# Side-chain changes at the interface of an antibody Fv and a GFA family protein

The target is a GFA family protein from Hyphomicrobiales: MADERVKSGQCLCGAVKLSASGPFREVIACHCKQCRRWTGYYWGATSVYCDNLSIDEGEEQIAWYQSSDVARRAFCRCCGSSLFYHRSDQAEDAEHTISISPGLFDDPSGFRHGSQIHCEDAGDYYDLPDYGAPRGFAPE

The starting binder is an antibody Fv: VH: QVQLQQSGAELVRPGTSVKISCKASGYSFTFGMMGWVKQRPGHGLEWIGDILALSGKINYNEKFKGKATLTADTSSSTAYMQLSSLTSEDSAVYFCATKVNGQFYWGQGTTLTVSS VL: DIQMTQSSSSFSVSLGDRTTITCKASEDIKDRLAWFQQKPGNAPRLLISGATTLGTGVPSRFSGSGSGKDYTLSITSLQTEDVATYYCQQYYSAPITFGGGTKLEIK

Predicted structure:
């Protein structure tokens, strides 16, 4: 069977509580301008199928910002924690995915960096991590 | 526990429109896809389309474009399907269905009868 | 569009026997295959998802197998409550498509 392990987590203030089950995509570090403005650094994100994500508490505290024609970013309106990134241009797939900050989970184990994207936009105030993964460029 | 409760049976005249509701509970509606399926007597299951409540993004079966209109209201956790320009071919049982953690859940069905 | 073909529209089988129902996709669906059971007057009920994963509360006499384009639902030790119509469904790509159904009857 695929990895069925359920992970629970929350935003910084605890107003939003969530659960997600795998499979979890490898963590991608995104260095794009939007991610830098959003988090101050690159944003590391895992991903699950949308139907494997549950908001257990505080869904009304989730705010969404349309960050491009096809992308939305979610954060907690109470504490500002970065939560989700979702692209609406997944129309051809019968199953949609959503990106999640892995730092939200109580148990951070089992996450590994797999790749980095938009490295051309990285700030000079941090070094690019070297996890042995290819560096690449991808649309947001 | 996941439950999908559909609105009741409809008896309508040709040329009118009808709106069928599907109220969801027991899962995070906003992150779910709600699908709609048609079943005529003696026929199989025919997918009409689905809507992701999070974005409002809809996939329609080409056969039902112009016939069906899907919407979702996250504040009430309710999905809707409107069928327009009704004919006798639209007489069927209509189901809503969703997937949660790899499991498929179905509403009880709504019988639509289009009769002159 | 991905066509789903169930080779038989109906079977007659004896209680206690093993039976199989097959489903063929027109292209590789990457194990995004579900089997549903439907009795008259009821909504479909999930039996198998992901080609092989038994649905919650489904008896272990049901099992799924296959990959790529070719998928099989097996029922061992057939019971009277297993009389129903069985549908396969692919959920790999839109439009979602169903097989034509296989009605299972008792001899």
């Amino acid at each position: 069977m695929a990895d069925e392990r359920v992970k629970s987590g929350q935003c910084l203030c605890g107003a939003v509580k969530l659960s997600a089950s795998g499979p979890f995509r490898e963590v991608i570090a995104c260095h794009c301008k939007q991610c830098r403005r959003w988090t101050g650094y690159y944003w590391g994100a895992t991903s699950v199928y949308c139907d494997n994500l549950s908001i257990d508490e505080g869904e009304e505290q989730i705010a969404w910002y349309q960050s491009s024609d096809v992308a939305r970013r979610a954060f907690c309106r109470c504490c500002g924690s970065s939560l989700f990134y979702h692209r609406s241009d997944q129309a051809e797939d019968a199953e949609h995915t959503i990106s999640i900050s892995p730092g939200l989970f109580d148990d951070p184990s089992g996450f590994r960096h797999g790749s980095q994207i938009h490295c051309e936009d990285a700030g000079d105030y941090y070094d690019l991590p070297d996890y042995g993964a290819p560096r690449g460029f991808a649309p947001e | 526990q996941v439950q999908l409760q559909q609105s009741g049976a409809e008896l309508v005249r040709p040329g009118t429109s009808v709106k069928i509701s599907c109220k969801a509970s027991g899962y995070s509606f906003t992150f779910g896809m709600m699908g709609w399926v048609k079943q005529r007597p003696g026929h199989g299951l025919e997918w009409i389309g689905d809507i992701l409540a999070l974005s409002g993004k809809i996939n329609y079966n080409e056969k039902f474009k112009g016939k069906a209109t899907l919407t979702a209201d996250t504040s009430s956790s309710t999905a809707y399907m409107q069928l327009s320009s009704l004919t006798s071919e639209d007489s069927a049982v209509y189901f809503c269905a969703t997937k949660v953690n790899g499991q498929f859940y179905w509403g009880q069905g709504t019988t639509l009868t289009v009769s002159s | 569009d991905i066509q789903m073909t169930q080779s038989s529209s109906s079977f007659s089988v004896s209680l206690g026997d093993r039976t199989t129902i097959t489903c063929k996709a027109s292209e590789d669906i990457k194990d995004r295959l579900a089997w549903f059971q439907q009795k008259p007057g009821n909504a479909p009920r999930l039996l198998i998802s992901g080609a092989t994963t038994l649905g919650t509360g489904v008896p272990s006499r049901f099992s799924g197998s296959g990959s790529g384009k070719d998928y099989t639902l097996s029922i061992t030790s057939l019971q009277t409550e297993d009389v129903a119509t069985y549908y396969c469904q692919q959920y790999y790509s839109a439009p979602i498509t169903f097989g034509g159904g296989t009605k299972l009857e008792i001899k």

Numbering is sequential along each chain. Binder residues carry the label VH or VL, and unlabelled residues belong to the target. All structures and shifts in binding come from computation, not experiment.

In the starting complex, VH Phe31 lies against the target's hydrophobic strand residues Leu53, Ile55, Trp64, Phe84 and Ile98, while VH Leu54 meets Trp64 and His86. VH Lys99 forms salt bridges with Asp51 and Glu95. The latter belongs to a target loop that includes Ala91 to His96, and it also contacts VL Arg32 and VL Tyr91.

## 1. VH M33K

With VH M33K, predicted binding drops sharply. In CDR-H1, methionine only grazes Ala94, whereas lysine hydrogen-bonds to its backbone. However, VH Lys99 loses its packing against Glu95, and VH Asn101 loses a hydrogen bond to Asp51. In this setting, the new bond may not repay the cost of accommodating a charge.

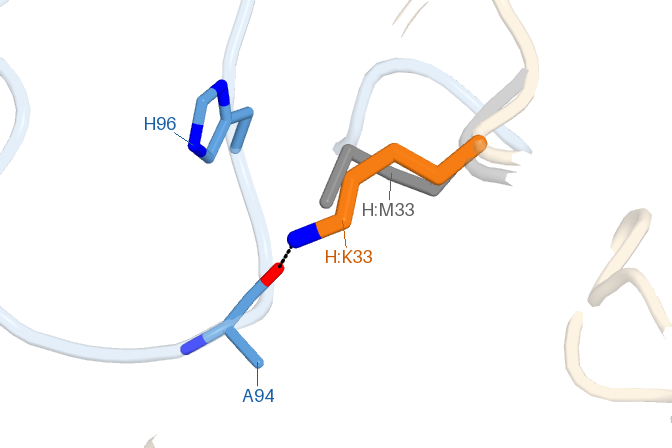
VH M33K beside target Ala94 and His96, with the old side chain gray, the new one orange and target residues blue. Throughout, dashed lines are the polar contacts of just the one model drawn; the text follows the consensus of the predictions, so the two can differ.

## 2. VH F31M/S55T

According to the prediction, VH F31M/S55T makes the binder much worse at holding the target. The candidate has no reliable pose, so its contacts are unknown. Removing the aromatic ring from the hydrophobic patch is a plausible cause, since VH Ser55 makes little contact, but the two changes cannot be separated.

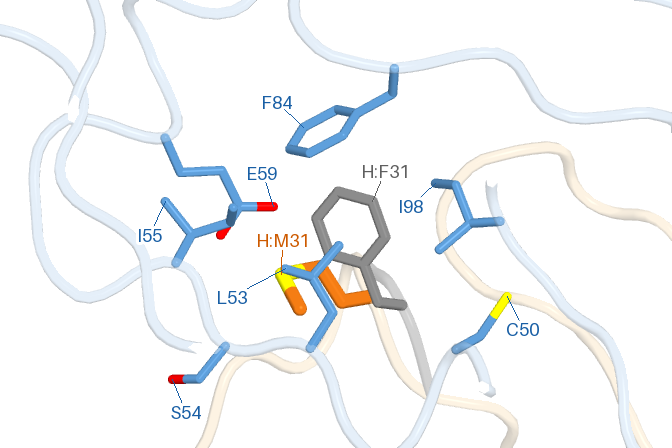
VH F31M laid onto the earlier pose, with target Leu53, Ile55, Phe84 and Ile98.

## 3. VL Y91D

Computed binding deteriorates greatly with VL Y91D relative to the starting design. The CDR-L3 tyrosine rests against Glu95, while the aspartate variant cannot be placed with confidence. A short carboxylate probably gives up that packing and repels the target's glutamate.

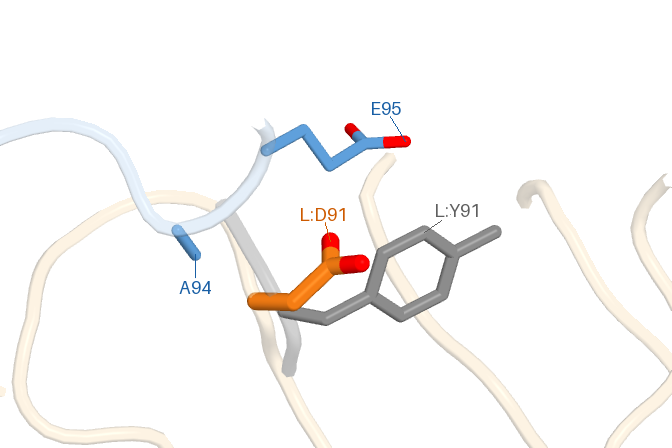
VL Y91D laid onto the earlier pose, with target Ala94 and Glu95.

## 4. VH S55D / VL S93F

For the VH S55D / VL S93F candidate, the predicted strength of binding grows, making it the best design so far. Both serines only skim the target. VH Asp55, in CDR-H2, now packs against His86 and Ser88, and VL Phe93, in CDR-L3, covers Glu92 and Asp93. VH Met33 also gains contact with His96, although VH Phe31 loses Phe84. Fuller contact at both sites may explain the gain, and both changes are carried forward.

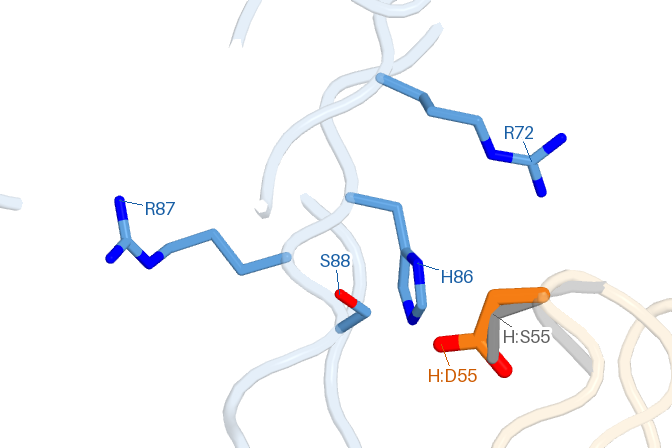
VH S55D with target Arg72, His86, Arg87 and Ser88.

## 5. VH L54I

With VH L54I in place, the binder is predicted to underperform the best design so far. Isoleucine keeps this CDR-H2 position's packing against Trp64 and His86 and its backbone hydrogen bond to Arg72, and contacts even appear elsewhere. The contacts therefore do not explain the loss, though branching nearer the backbone may fit less comfortably.

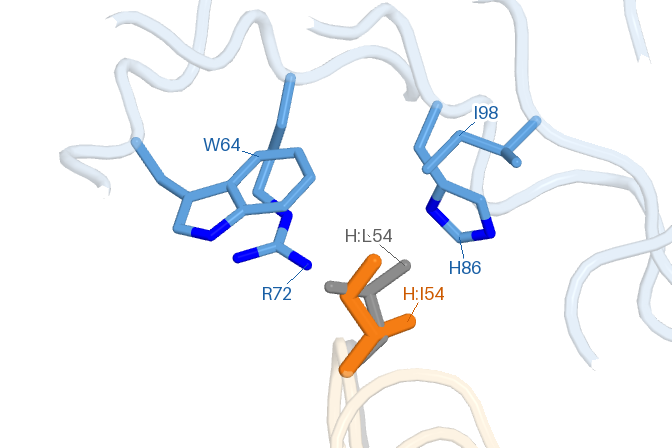
VH L54I with target Trp64, Arg72, His86 and Ile98.

## 6. VH S28G/V100L

Modelled binding falls steeply with VH S28G/V100L, and no dependable pose emerges. Beforehand, VH Ser28 hydrogen-bonds to the Ile55 backbone, and VH Val100 only brushes Asp51. Glycine removes the hydroxyl and may loosen CDR-H1, while leucine may crowd CDR-H3. Either could be responsible.

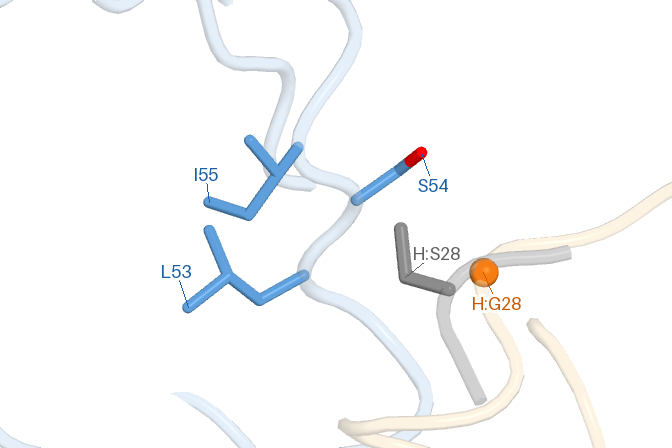
VH S28G with target Leu53, Ser54 and Ile55.

## 7. VH D55N / VL F93S

The prediction is that VH D55N / VL F93S leaves the binder far less able to hold the target. VH Asn55 makes only glancing contact where aspartate packs against His86 and Ser88. VL Ser93 gives up the packing on Glu92 and Asp93, and VL Tyr92 loses its backbone hydrogen bond with Ala94. This supports the value of the pair from candidate 4 without showing which member matters more.

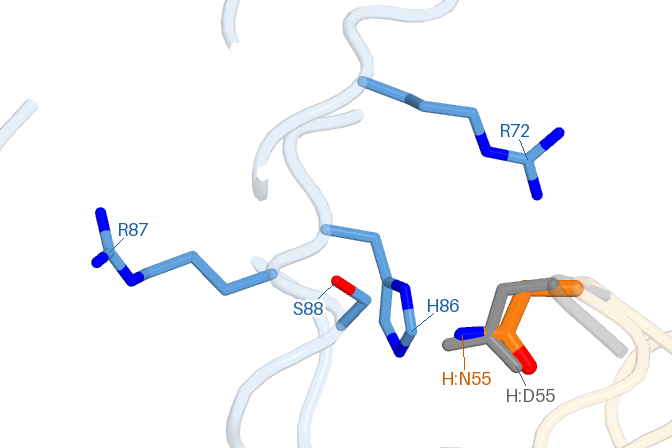
VH D55N with target Arg72, His86, Arg87 and Ser88.

## 8. VH N101Q / VL Y91N

Under VH N101Q / VL Y91N, computed binding deteriorates versus the best design so far. In CDR-H3, glutamine keeps the backbone-to-backbone bond with Asp51 but loses the hydrogen bond to Ser21. VL Asn91 scarcely reaches Glu95, and the salt bridge from VH Lys99 to Asp51 disappears. The longer amide and the missing ring may both disturb the fit around these acidic residues.

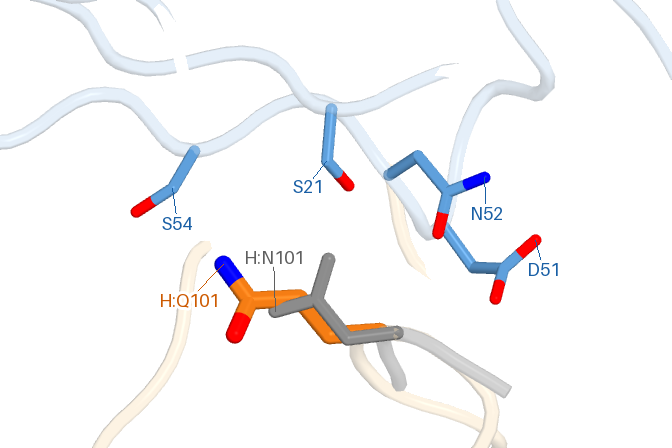
VH N101Q with target Ser21, Asp51, Asn52 and Ser54.

## 9. VH S28Y

For the VH S28Y candidate, the expected strength of binding shrinks. Tyrosine packs against Ile55, Glu59 and Ile62 and hydrogen-bonds to Trp64, but the serine's bond to the Ile55 backbone is gone. So are the bonds from VH Thr30 to Glu59 and from VH Asn101 to Ser21, the asparagine now bonding to Ser54. The added surface seems not to compensate for the rearranged polar contacts.

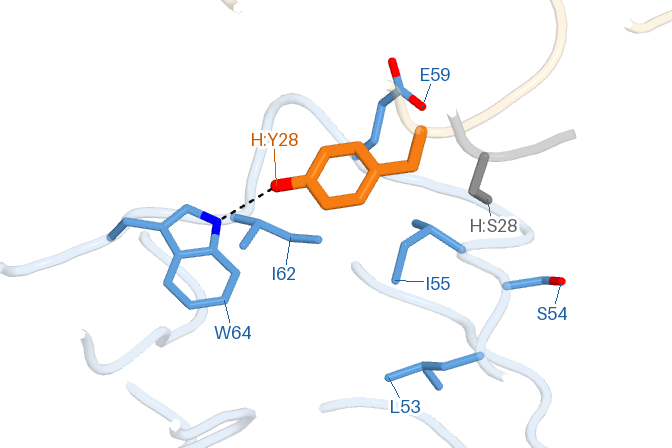
VH S28Y with target Ile55, Glu59, Ile62 and Trp64.

## 10. VH L54H/K99Y

Carrying VH L54H/K99Y, the binder is predicted to fall far short of the best design so far. Its placement is uncertain, so only the old contacts offer clues. Histidine puts a polar ring where leucine meets Trp64 and His86, and tyrosine cannot reproduce the lysine's salt bridges to Asp51 and Glu95. Both changes could be costly.

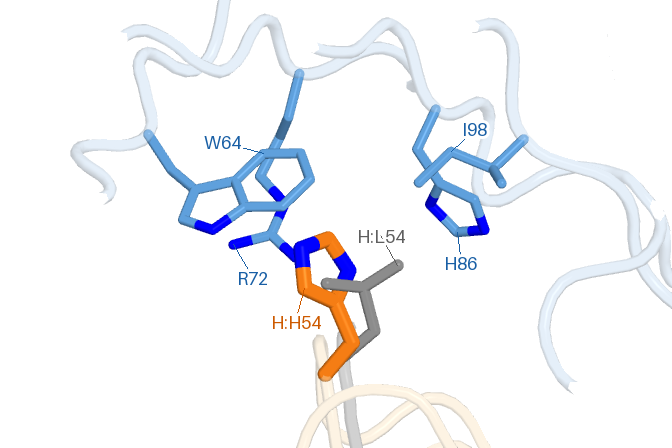
VH L54H laid onto the earlier pose, with target Trp64, Arg72, His86 and Ile98.

## 11. VH M33K

When VH M33K is made in the design carrying VH Asp55 and VL Phe93, predicted binding goes up, and the change is kept. Lysine retains the methionine's packing against His96 and adds hydrogen bonds to the backbones of Ala91 and Asp93. VH Lys57 gains contact with Ser88 and VL Ala94 with Glu92, although VH Lys99 again loses its packing on Glu95.

The same change fares very poorly in candidate 1, where lysine bonds to target Ala94 instead. The intervening pair of changes may seat the target loop so that its carbonyls better receive the charged amine. A change rejected in one background can thus be useful in another.

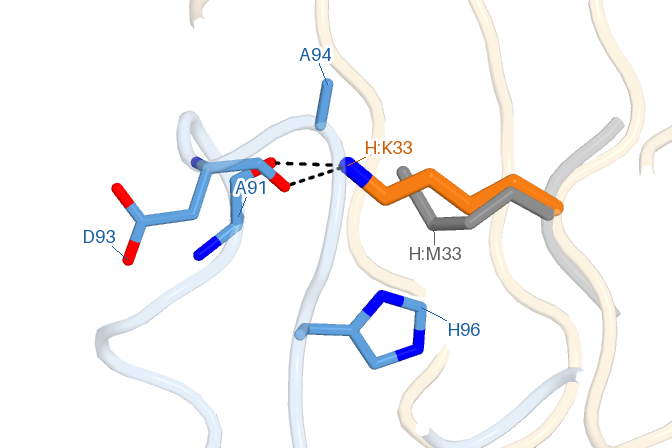
VH M33K with target Ala91, Asp93, Ala94 and His96.

## 12. VH G32A/G102N

By prediction, VH G32A/G102N makes the binder better at holding the target, and both changes are carried forward. VH Ala32 packs against Asp51, where glycine has no steady contact, and neighbouring VH Phe31 gains a backbone hydrogen bond with the same residue. The packing of VH Lys99 shifts from Asp51 to Glu95, while VH Asn102 only brushes Asn52. The contacts point toward the alanine, but neither change is tested alone.

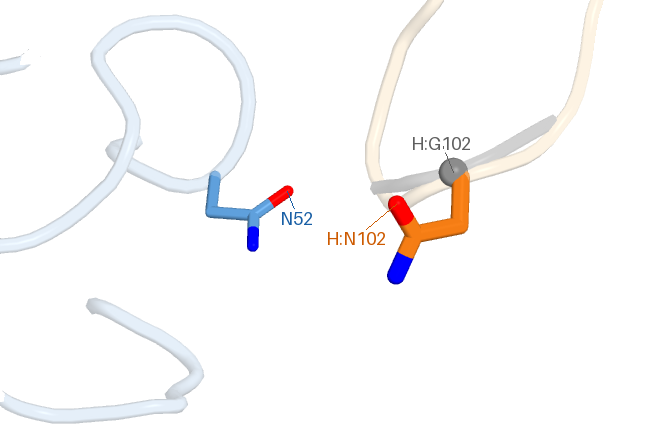
VH G102N with target Asn52.

## 13. VH A32Y / VL A94E

With VH A32Y / VL A94E, modelled binding deteriorates severely against the best design so far. VH Tyr32 still meets Asp51 and adds a bond to the Leu53 backbone, but the bonds from VH Ser28 to Ile55 and from VH Phe31 to Asp51 are lost. VL Glu94 touches target Ala94, giving up the alanine's packing and backbone bond with Glu92. Crowding in CDR-H1 and repulsion from the acidic loop are both plausible.

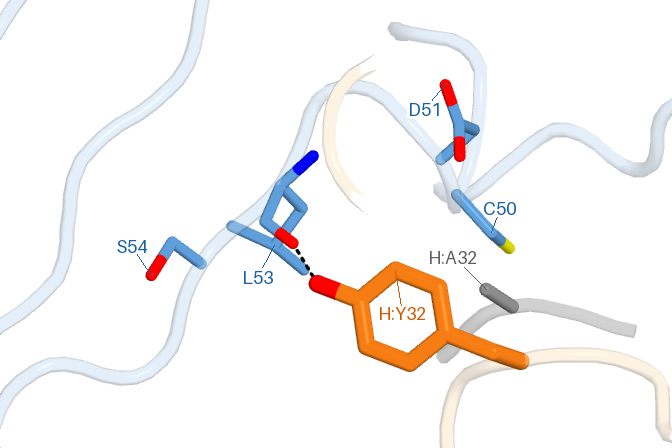
VH A32Y with target Cys50, Asp51, Leu53 and Ser54.

## 14. VH F31D/N59S

For the VH F31D/N59S candidate, the computed strength of binding shrinks greatly, and no trustworthy pose is found. Aspartate would bring a charge into the hydrophobic patch, while serine may be too short to keep the bond from VH Asn59 to the Ala91 backbone. As in candidate 2, the result suggests a need for VH Phe31 without isolating it.

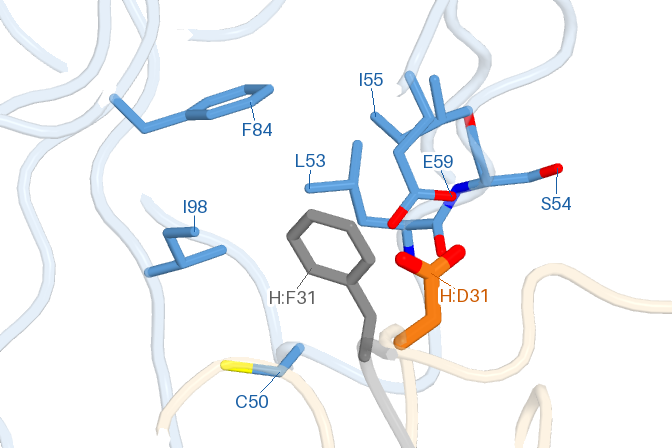
VH F31D laid onto the earlier pose, with target Leu53, Ile55, Phe84 and Ile98.

## 15. VH L54V

With VH L54V in place, the binder is expected to underperform the best design so far. Valine keeps the contact with Trp64 and the backbone bond to Arg72 but no longer packs against His86, and VH Lys33 loses its bond to Ala91. Since isoleucine reaches His86 and still fares worse, leucine's shape probably matters as well as its length.

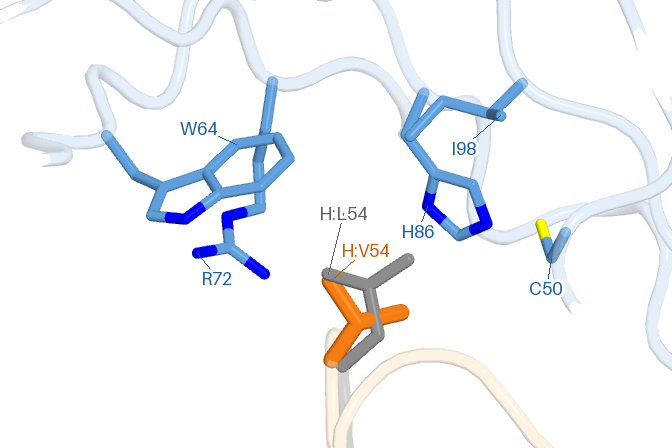
VH L54V with target Trp64, Arg72, His86 and Ile98.

## 16. VH D55Y / VL Y91I

Predicted binding goes down sharply with VH D55Y / VL Y91I. VH Tyr55 adds Arg72 to the packing against His86 and Ser88, and VH Lys57 gains a salt bridge with Glu92. However, VL Ile91 hardly meets Glu95, VH Lys99 stops packing there, and VH Lys33 loses its bond to Ala91. Losses along the target loop may outweigh the gains, though removing the aspartate could also contribute.

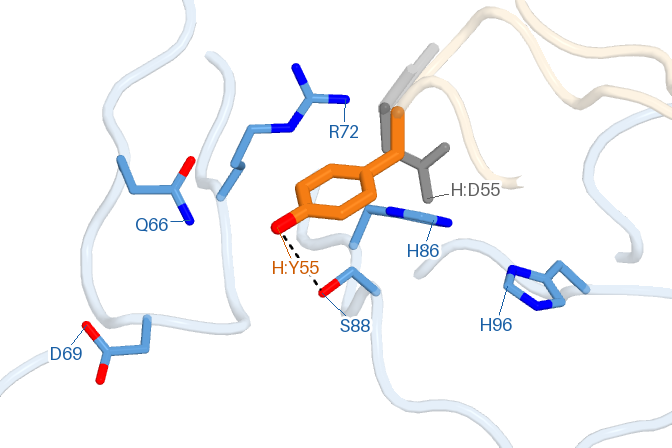
VH D55Y with target Arg72, His86, Ser88 and His96.

## The resulting design and what the target favors

Candidate 12 is the best overall, and it is predicted to bind far better than the starting design. It combines VH G32A/M33K/S55D/G102N with VL S93F.

Its sequence is: VH: QVQLQQSGAELVRPGTSVKISCKASGYSFTFAKMGWVKQRPGHGLEWIGDILALDGKINYNEKFKGKATLTADTSSSTAYMQLSSLTSEDSAVYFCATKVNNQFYWGQGTTLTVSS VL: DIQMTQSSSSFSVSLGDRTTITCKASEDIKDRLAWFQQKPGNAPRLLISGATTLGTGVPSRFSGSGSGKDYTLSITSLQTEDVATYYCQQYYFAPITFGGGTKLEIK

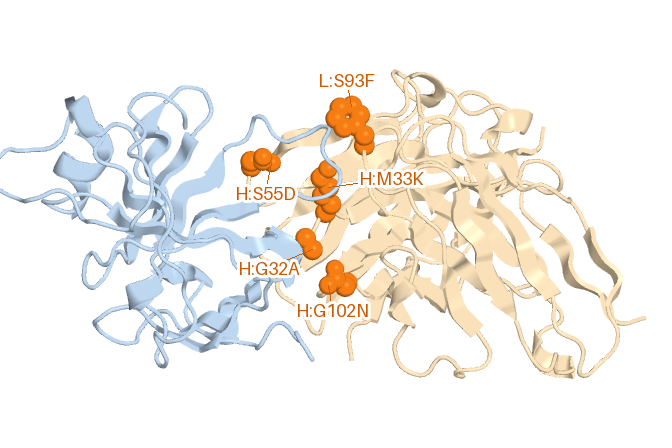
The whole final complex, with the target pale blue, the binder pale orange and side chains that differ from the start as orange spheres.

On the target's strands, the predictions favor well-fitted hydrophobic side chains: phenylalanine at VH 31 against Leu53, Ile55, Trp64 and Ile98, and leucine at VH 54 against Trp64 and His86. Nearby they favor compact residues, with VH Ser28 and VH Thr30 supplying hydrogen bonds, VH Ala32 meeting Asp51, and VH Asp55 lying against His86 and Ser88.

Around Asp51 and the acidic loop, they favor positive charge and aromatic surface. VH Lys99 and VL Arg32 provide salt bridges, VH Asn101 links Asp51 and Ser21, and VL Tyr91 and VL Phe93 cover the loop. Lysine at VH 33 helps only in the background containing VH Asp55 and VL Phe93.

The predictions disfavor β-branched residues at VH 54, a bulky ring at VH 28 and an acid at VL 91. Paired changes also argue, less directly, against replacing VH Phe31 or VH Lys99, placing a large residue at VH 32, or adding an acid at VL 94. Extra contacts appear to be of little use when they displace the hydrogen bonds that position the binder's loops.